Client: The site on the transcription elongation factor GreA mixes aromatic, aliphatic and proline side chains with acidic ones. How does a small binder cover the greasy parts without stranding a charge away from water?

Consultant: That is the problem here, for a 79-residue minibinder. Every structure and outcome we discuss is computed, with effects judged by comparing predicted interfaces, and nothing is measured.

Client: The target sequence is: MEKTFPMTQEGLDKLKLELENLKLVKRPEVIDRIKVARSYGDLSENSEYEAAKDEQAFIEGRISTVETMIRYAEIVDNAKIAKDEVALGKNVTFVEVGETDEESYQIVGTAEADPFSGKISNESPIARVLIGKKVGDIVNVPLPVGEMTVKIVKVD

The starting binder, and so the current lead, is: GRRRIIFEADLENLPIVEALLEAVEEMGKPLEVTMRADKGRIILEVVFEADDDELSPEERQLLRQAAILGLPGKVVRDQ

This is the structural model for those sequences.
């Protein structure tokens, strides 16, 4: 009932823009695809109609999800958190113990997650164990089989 | 033998599934990769050849990446 979605103000602004694009661009596009697909013959119409209906369900689901996230957004302010402490909005660099390759990700709210830009959800298995930890800490991340151990190298 | 790693996601997690699929395609090791939609969920299955009980480096990498991105998988042995 009282689920909230932690995010930065920047993240909320991006969600509002996404919602606008979904309602004004994506939803009308898929509605038009369905209208066109219904006007064609059986075999071609069926496959495009089914694809368009699947996309419509996806778009409507995303709209509903984004509306909920905006309604229950909880804006997080990191001004009081130590500079070396992992928190929502910060970039964390870690290395798996026994390895040399460092990896860096920004921890964001689930609504802001974008793996292609290096943004991971605060609810991911690694982020859950990293939040609240500080540079130098060694943390175990659960895996479906076993675990991985990482050391926090840097937080910005 | 065969080992199957299964990721199941809600539609809002499609970008994570796509990122995992890209990582799997770069590996070049899986015997089979399938992605399907089932009742509003996305299912990605990756099949590897399994010679022993130990996860291969590729399998470990995939599970590791999935845990970072937020979509922990499920490991299943073929019967």
């Amino acid at each position: 009932m009282e689920k909230t979605f932690p995010m930065t103000q920047e993240g909320l602004d991006k969600l509002k823009l996404e919602l606008e694009n979904l309602k004004l661009v994506k939803r009308p596009e898929v509605i038009d695809r369905i209208k066109v697909a219904r006007s064609y013959g059986d075999l071609s119409e069926n496959s495009e109609y089914e694809a368009a209906k699947d996309e419509q369900a996806f778009i409507e689901g995303r709209i509903s999800t984004v509306e909920t996230m905006i309604r229950y957004a909880e804006i997080v302010d990191n001004a009081k958190i130590a500079k070396d402490e992992v928190a929502l909005g910060k970039n964390v660099t870690f290395v798996e113990v026994g390895e040399t390759d460092e990896e860096s990700y920004q921890i964001v709210g689930t609504a802001e997650a974008d793996p292609f830009s290096g943004k991971i959800s605060n609810e991911s298995p690694i982020a859950r164990v990293l939040i609240g930890k500080k540079v130098g800490d060694i943390v175990n991340v659960p895996l479906p089989v076993g675990e991985m151990t990482v050391k926090i190298v840097k937080v910005d | 033998g065969r080992r199957r790693i299964i990721f199941e996601a809600d539609l809002e997690n499609l970008p994570i599934v796509e990122a995992l699929l890209e990582a799997v395609e770069e590996m070049g090791k899986p015997l089979e990769v399938t992605m399907r939609a089932d009742k509003g969920r996305i299912i990605l299955e990756v099949v590897f050849e399994a010679d022993d009980d130990e996860l291969s480096p590729e399998e470990r990498q995939l599970l590791r990446q999935a845990a970072i991105l937020g979509l922990p998988g499920k490991v299943v042995r073929d019967q």

The first trial puts arginine in place of binder Ile16, which rests on target Pro115, and leucine in place of Val75, which meets target Val145. Is predicted affinity enhanced?

Consultant: No, greatly diminished, and the binder has no reliable placement. A charge may suit the proline ring poorly, or leucine may crowd the valine.

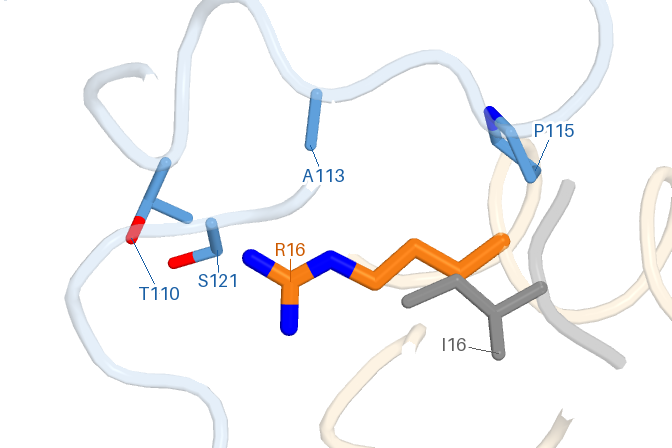
Arginine in place of Ile16 near target Ala113 and Pro115, with the old side chain gray, the new one orange and target residues blue. Dashes in these pictures mark polar contacts in a single prediction; only those that persist from model to model count as bonds in the text.

Client: Next come tyrosine in place of Pro15, which touches target Pro115, and phenylalanine in place of Ala67. That alanine lies against target Pro125 and forms a backbone hydrogen bond with target Ile126. Is the change favourable?

Consultant: No, it is predicted to be very unfavourable, leaving the arrangement uncertain. Backbone bonding needs a close approach, which a bulky ring at 67 could prevent.

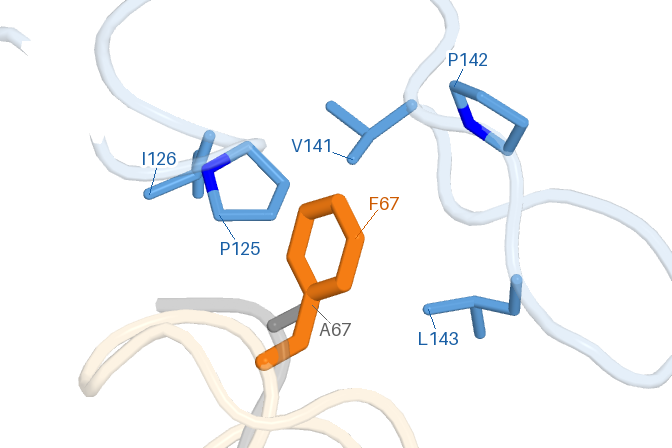
Phenylalanine in place of Ala67, with target Pro125, Ile126 and Leu143.

Client: Binder Arg64 forms salt bridges with target Glu96 and Glu103 and leans on Met148, while binder Leu69 contacts target Pro115. With histidine in place of Arg64 and glutamate in place of Leu69, do we lose affinity?

Consultant: Yes, predicted affinity falls steeply, and no dependable complex emerges. Histidine is shorter and mostly neutral, so it probably cannot serve those acids, while glutamate brings charge to a nonpolar contact.

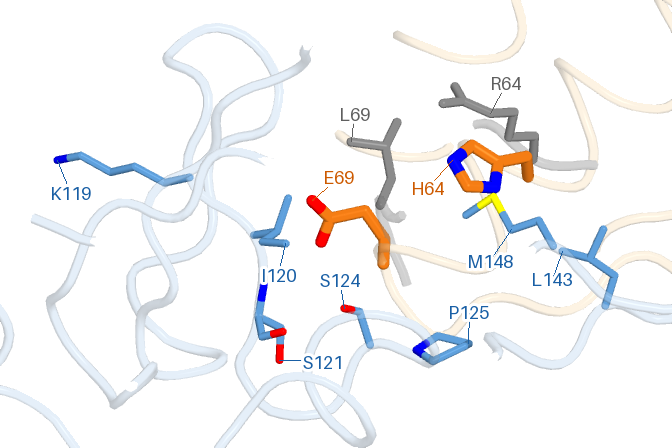
Histidine in place of Arg64 and glutamate in place of Leu69, laid onto the earlier pose near target Ile120, Ser124 and Met148.

Client: What follows from phenylalanine in place of Leu63, which sits on target Pro144, and threonine in place of Pro72, which sits on target Pro125?

Consultant: Modelled binding becomes weaker, with the binder's position in doubt. Either new shape might fit its target proline less well.

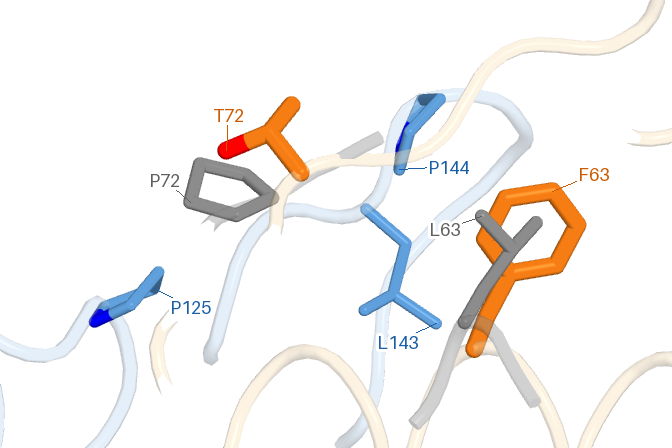
Phenylalanine in place of Leu63 and threonine in place of Pro72, with target Pro125, Leu143 and Pro144.

Client: Binder Ile68 nestles among target Phe94, Tyr105, Ile120, Ile126 and Met148, its backbone bonded to Ser124. Binder Leu11 grazes target Phe58. Do valine in place of Ile68 and histidine in place of Leu11 make a poorer binder?

Consultant: Yes, poorer by prediction, and not convincingly placed. Valine is one carbon smaller and may underfill that hydrophobic pocket, though the histidine could contribute.

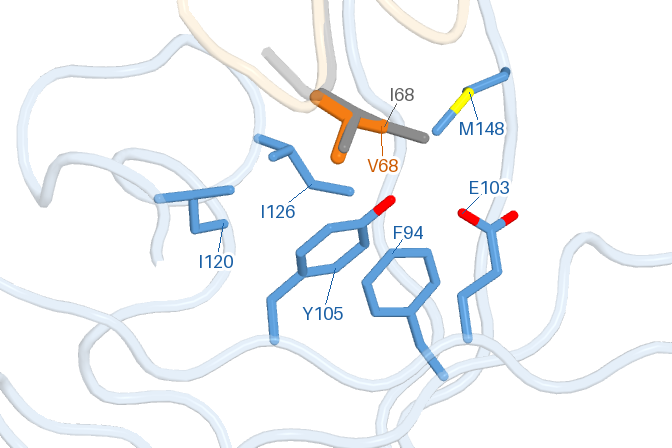
Valine in place of Ile68 among target Phe94, Tyr105, Ile120, Ile126 and Met148.

Client: Take tyrosine in place of Glu22, which brushes target Phe116, and asparagine in place of Gly70, which skims target Ser124 and Pro125. Tighter or looser than the current lead?

Consultant: Much looser, the prediction says, with no settled orientation. Such faint contacts explain little, but glycine just after a helix often takes a conformation or space that other residues find awkward.

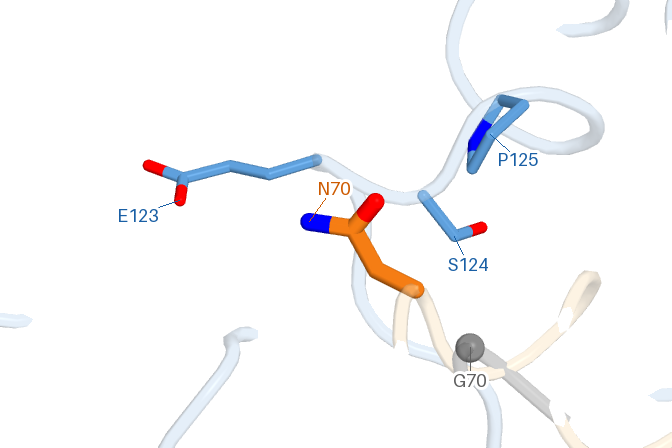
Asparagine in place of Gly70 beside target Glu123, Ser124 and Pro125.

Client: Now aspartate in place of Glu22, at the edge of target Phe116, and asparagine in place of the salt-bridging Arg64. Does affinity improve?

Consultant: No, the computed affinity drops sharply, and the fit cannot be trusted. Like histidine, asparagine lacks arginine's reach and dependable charge, which may be the cause.

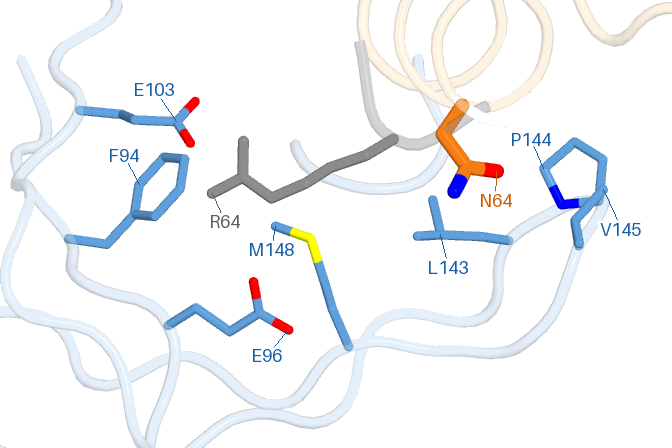
Asparagine in place of Arg64, with target Glu96, Glu103 and Met148.

Client: Is it favourable to have serine in place of Asp52, a loop residue without steady target contact, and lysine in place of Gln65, which lightly touches target Glu103 and Tyr105?

Consultant: Yes, favourable in the prediction, so both carry forward into the current lead. Neither new residue holds a steady contact. Making the binder less negative might help near an acidic patch, but that is an inference.

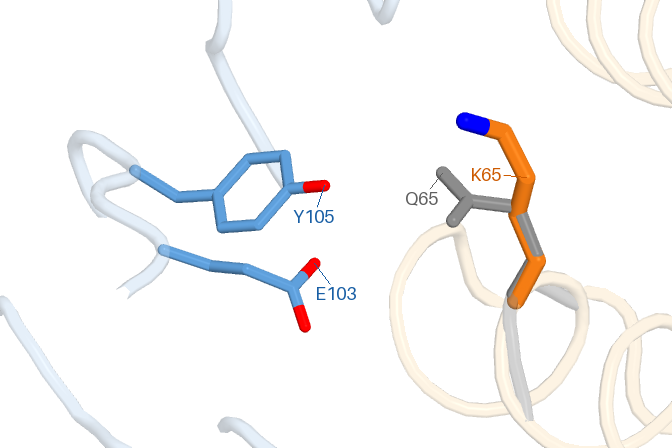
Lysine in place of Gln65, with target Glu103 and Tyr105.

Client: Do we lose affinity with valine in place of Lys29 and proline in place of Glu49? Both old residues are in binder loops, with no lasting hold on the target.

Consultant: No, we gain predicted affinity, and both join the current lead. The new residues make no lasting contact either, so the interface doesn't explain it. Proline might stiffen its loop.

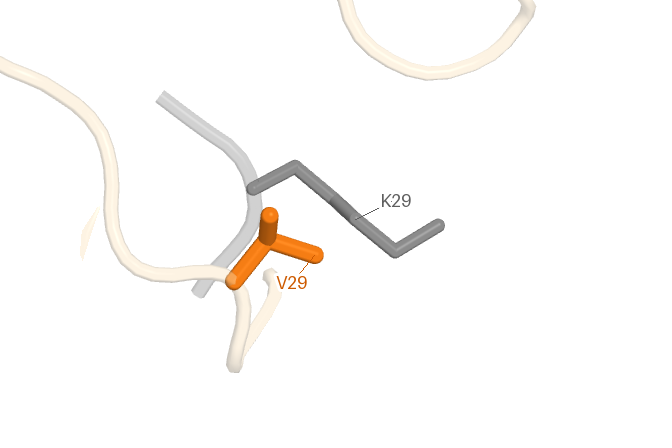
Valine in place of Lys29, with the old binder laid onto the new pose and no target residue near enough to draw.

Client: What is the consequence of aspartate in place of Glu12, which lacks a stable partner, with alanine in place of Ile68, now surrounded by target Phe94, Tyr105, Ile126 and Met148?

Consultant: Predicted binding becomes far weaker, and the complex is poorly defined. Alanine would leave more of the pocket empty than valine does, which fits the larger loss, although the accompanying replacements differ.

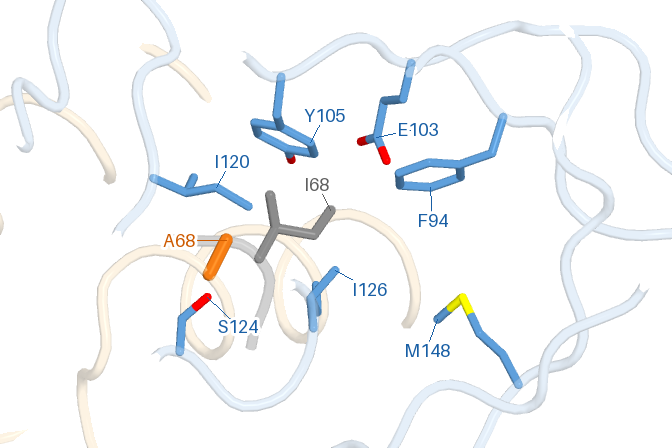
Alanine in place of Ile68 among target Phe94, Tyr105, Ile126 and Met148.

Client: Aspartate in place of Glu12 appears again, with tyrosine in place of Arg60. That arginine makes a salt bridge to target Glu96 and a hydrogen bond to the backbone of target Glu147. Is this a poorer binder?

Consultant: No, it is predicted to be better, and the current lead takes both. Tyr60 hydrogen-bonds to Glu96 and lies against it and target Leu143, while Asp12 just reaches target Phe58, Arg62 and Thr65. Tyrosine may suit this border by combining a polar tip with a nonpolar ring, though neither replacement earns separate credit. Tolerance of Asp12 here also points suspicion at Ala68 in the previous trial.

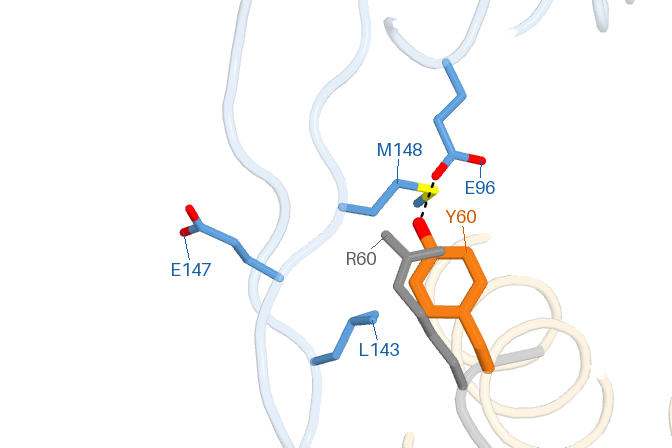
Tyrosine in place of Arg60, with target Glu96, Leu143 and Glu147.

Client: Consider aspartate in place of Ala19, which touches target Pro115 and Phe116, and arginine in place of Lys65, which in the current lead brushes target Tyr105. Tighter or looser?

Consultant: Far looser, as modelled. Asp19 retains only Phe116, and Arg65 has no steady partner. Binder Ile16 gains Phe116, but Pro15 leaves Pro115, Glu18 leaves Phe116, and Ala67 loses its bond to Ile126. A carboxylate against this nonpolar loop may shift the binder.

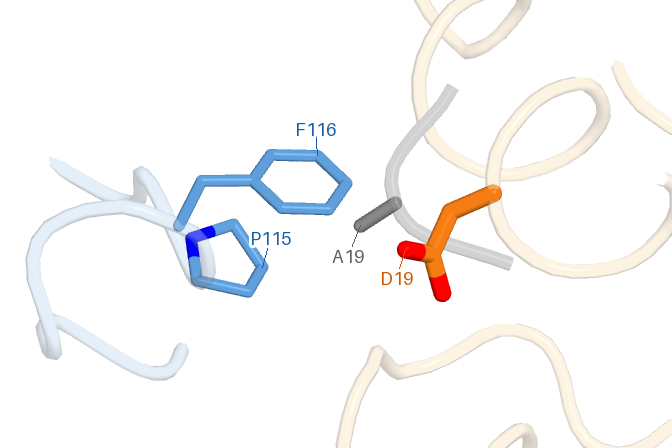
Aspartate in place of Ala19, with target Pro115 and Phe116.

Client: Is affinity enhanced by glutamate in place of Leu11, on the fringe of target Phe58, and aspartate in place of Pro72, against target Pro125?

Consultant: No, the prediction has it greatly diminished. Glu11 finds no steady contact, and Asp72 only grazes Pro125. Binder Pro15 loses target Pro115, and Ile68 its bond to target Ser124. As with threonine, giving up proline's compact, rigid ring may matter.

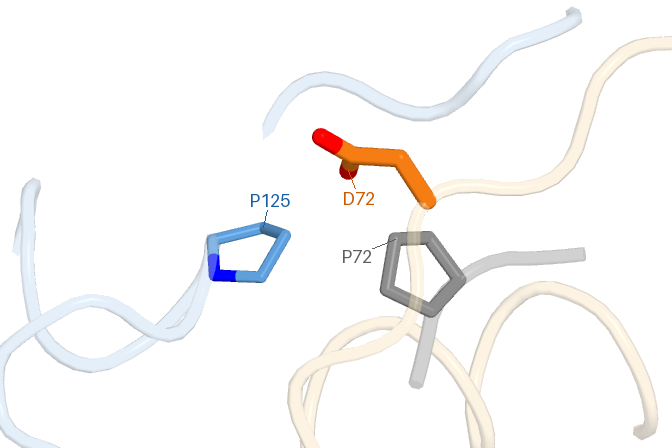
Aspartate in place of Pro72 beside target Pro125.

Client: How about isoleucine in place of Ala67 and serine in place of Gly70? The alanine meets target Pro125 and Ile126, and the glycine skims target Ser124 and Pro125. Is that favourable?

Consultant: No, strongly unfavourable by computation, with no credible placement. Both add bulk where the chains run close, so crowding is again plausible.

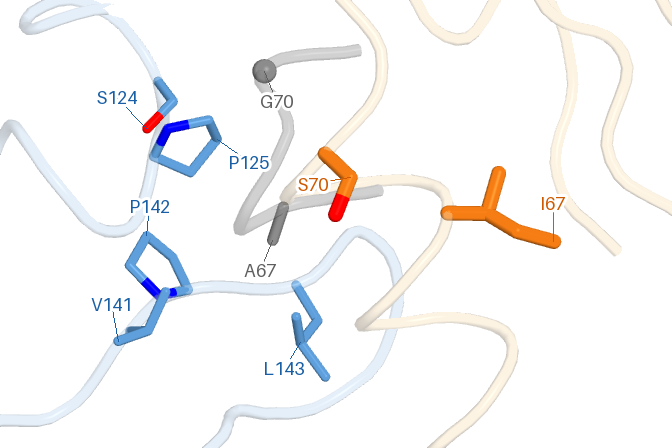
Isoleucine in place of Ala67 and serine in place of Gly70, laid onto the earlier pose near target Ser124, Pro125 and Leu143.

Client: Do we lose affinity with methionine in place of Arg64, partner of target Glu96 and Glu103, and tyrosine in place of Pro72, partner of target Pro125?

Consultant: Yes, expected affinity falls a long way, and the binding geometry is unresolved. Methionine offers length but cannot form salt bridges, and tyrosine departs from proline's shape. Either could be responsible.

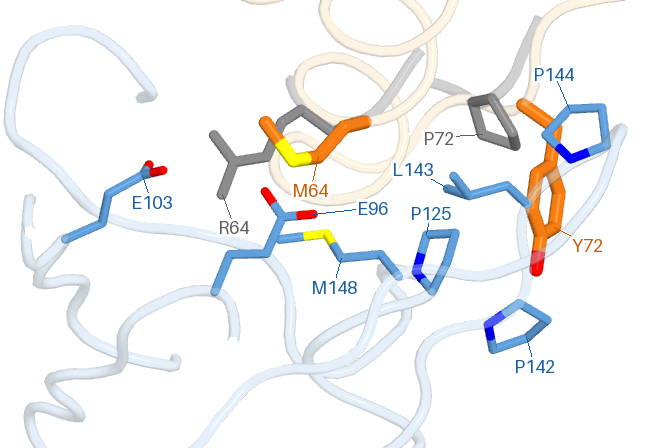
Methionine in place of Arg64 and tyrosine in place of Pro72, with target Glu96, Glu103, Pro125 and Met148.

Client: What comes of valine in place of Pro15, on target Pro115, and aspartate in place of Ala67, on target Pro125 and backbone-bonded to Ile126?

Consultant: Computed binding becomes much weaker. Val15 touches Pro115 and Phe116. Asp67 touches Pro125 and target Leu143, but its bond to Ile126 is gone. Binder Tyr60, Leu63 and Ile68 also lose packing against target Glu96, Pro144 and Phe94, respectively. Aromatic, branched and acidic residues at 67 all accompany large losses, suggesting that size is the shared difficulty.

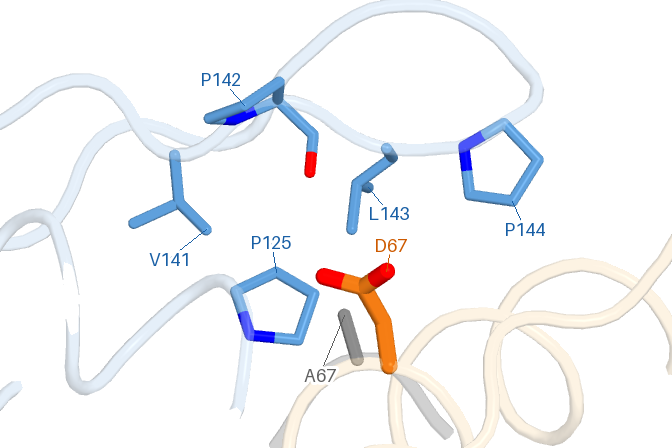
Aspartate in place of Ala67, with target Pro125, Leu143 and Pro144.

Client: Which design is best overall?

Consultant: The current lead, carrying Asp12, Val29, Pro49, Ser52, Tyr60 and Lys65. It is predicted to bind far better than the start, with a confidently modelled interface. Its sequence is: GRRRIIFEADLDNLPIVEALLEAVEEMGVPLEVTMRADKGRIILEVVFPADSDELSPEEYQLLRKAAILGLPGKVVRDQ

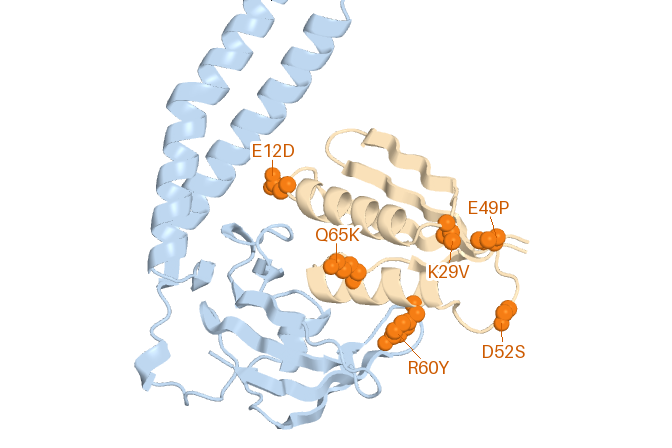
The final complex, with the target pale blue, the binder pale orange and side chains that differ from the start as orange spheres.

Client: So what does this target want from a binder?

Consultant: Since replacements come in pairs, each preference is an inference. The predictions favour an interface carried by the binder's second helix: Ile68 filling the pocket at target Phe94, Tyr105 and Ile126, little Ala67 allowing the backbone bond to Ile126, and long, positive Arg64 reaching Glu96 and Glu103. Tyr60 suits the border between target Glu96 and Leu143.

Around that core, they favour nonpolar contacts: binder Pro15, Ile16, Ala19 and Leu69 on the target's Pro115 and Phe116 loop, Leu63 on Pro144, Pro72 on Pro125, and Leu55 and Val75 on Val145. They disfavour enlarging Ala67 or Gly70, shrinking Ile68, removing the charge of Arg64, and setting new charges against the target's prolines.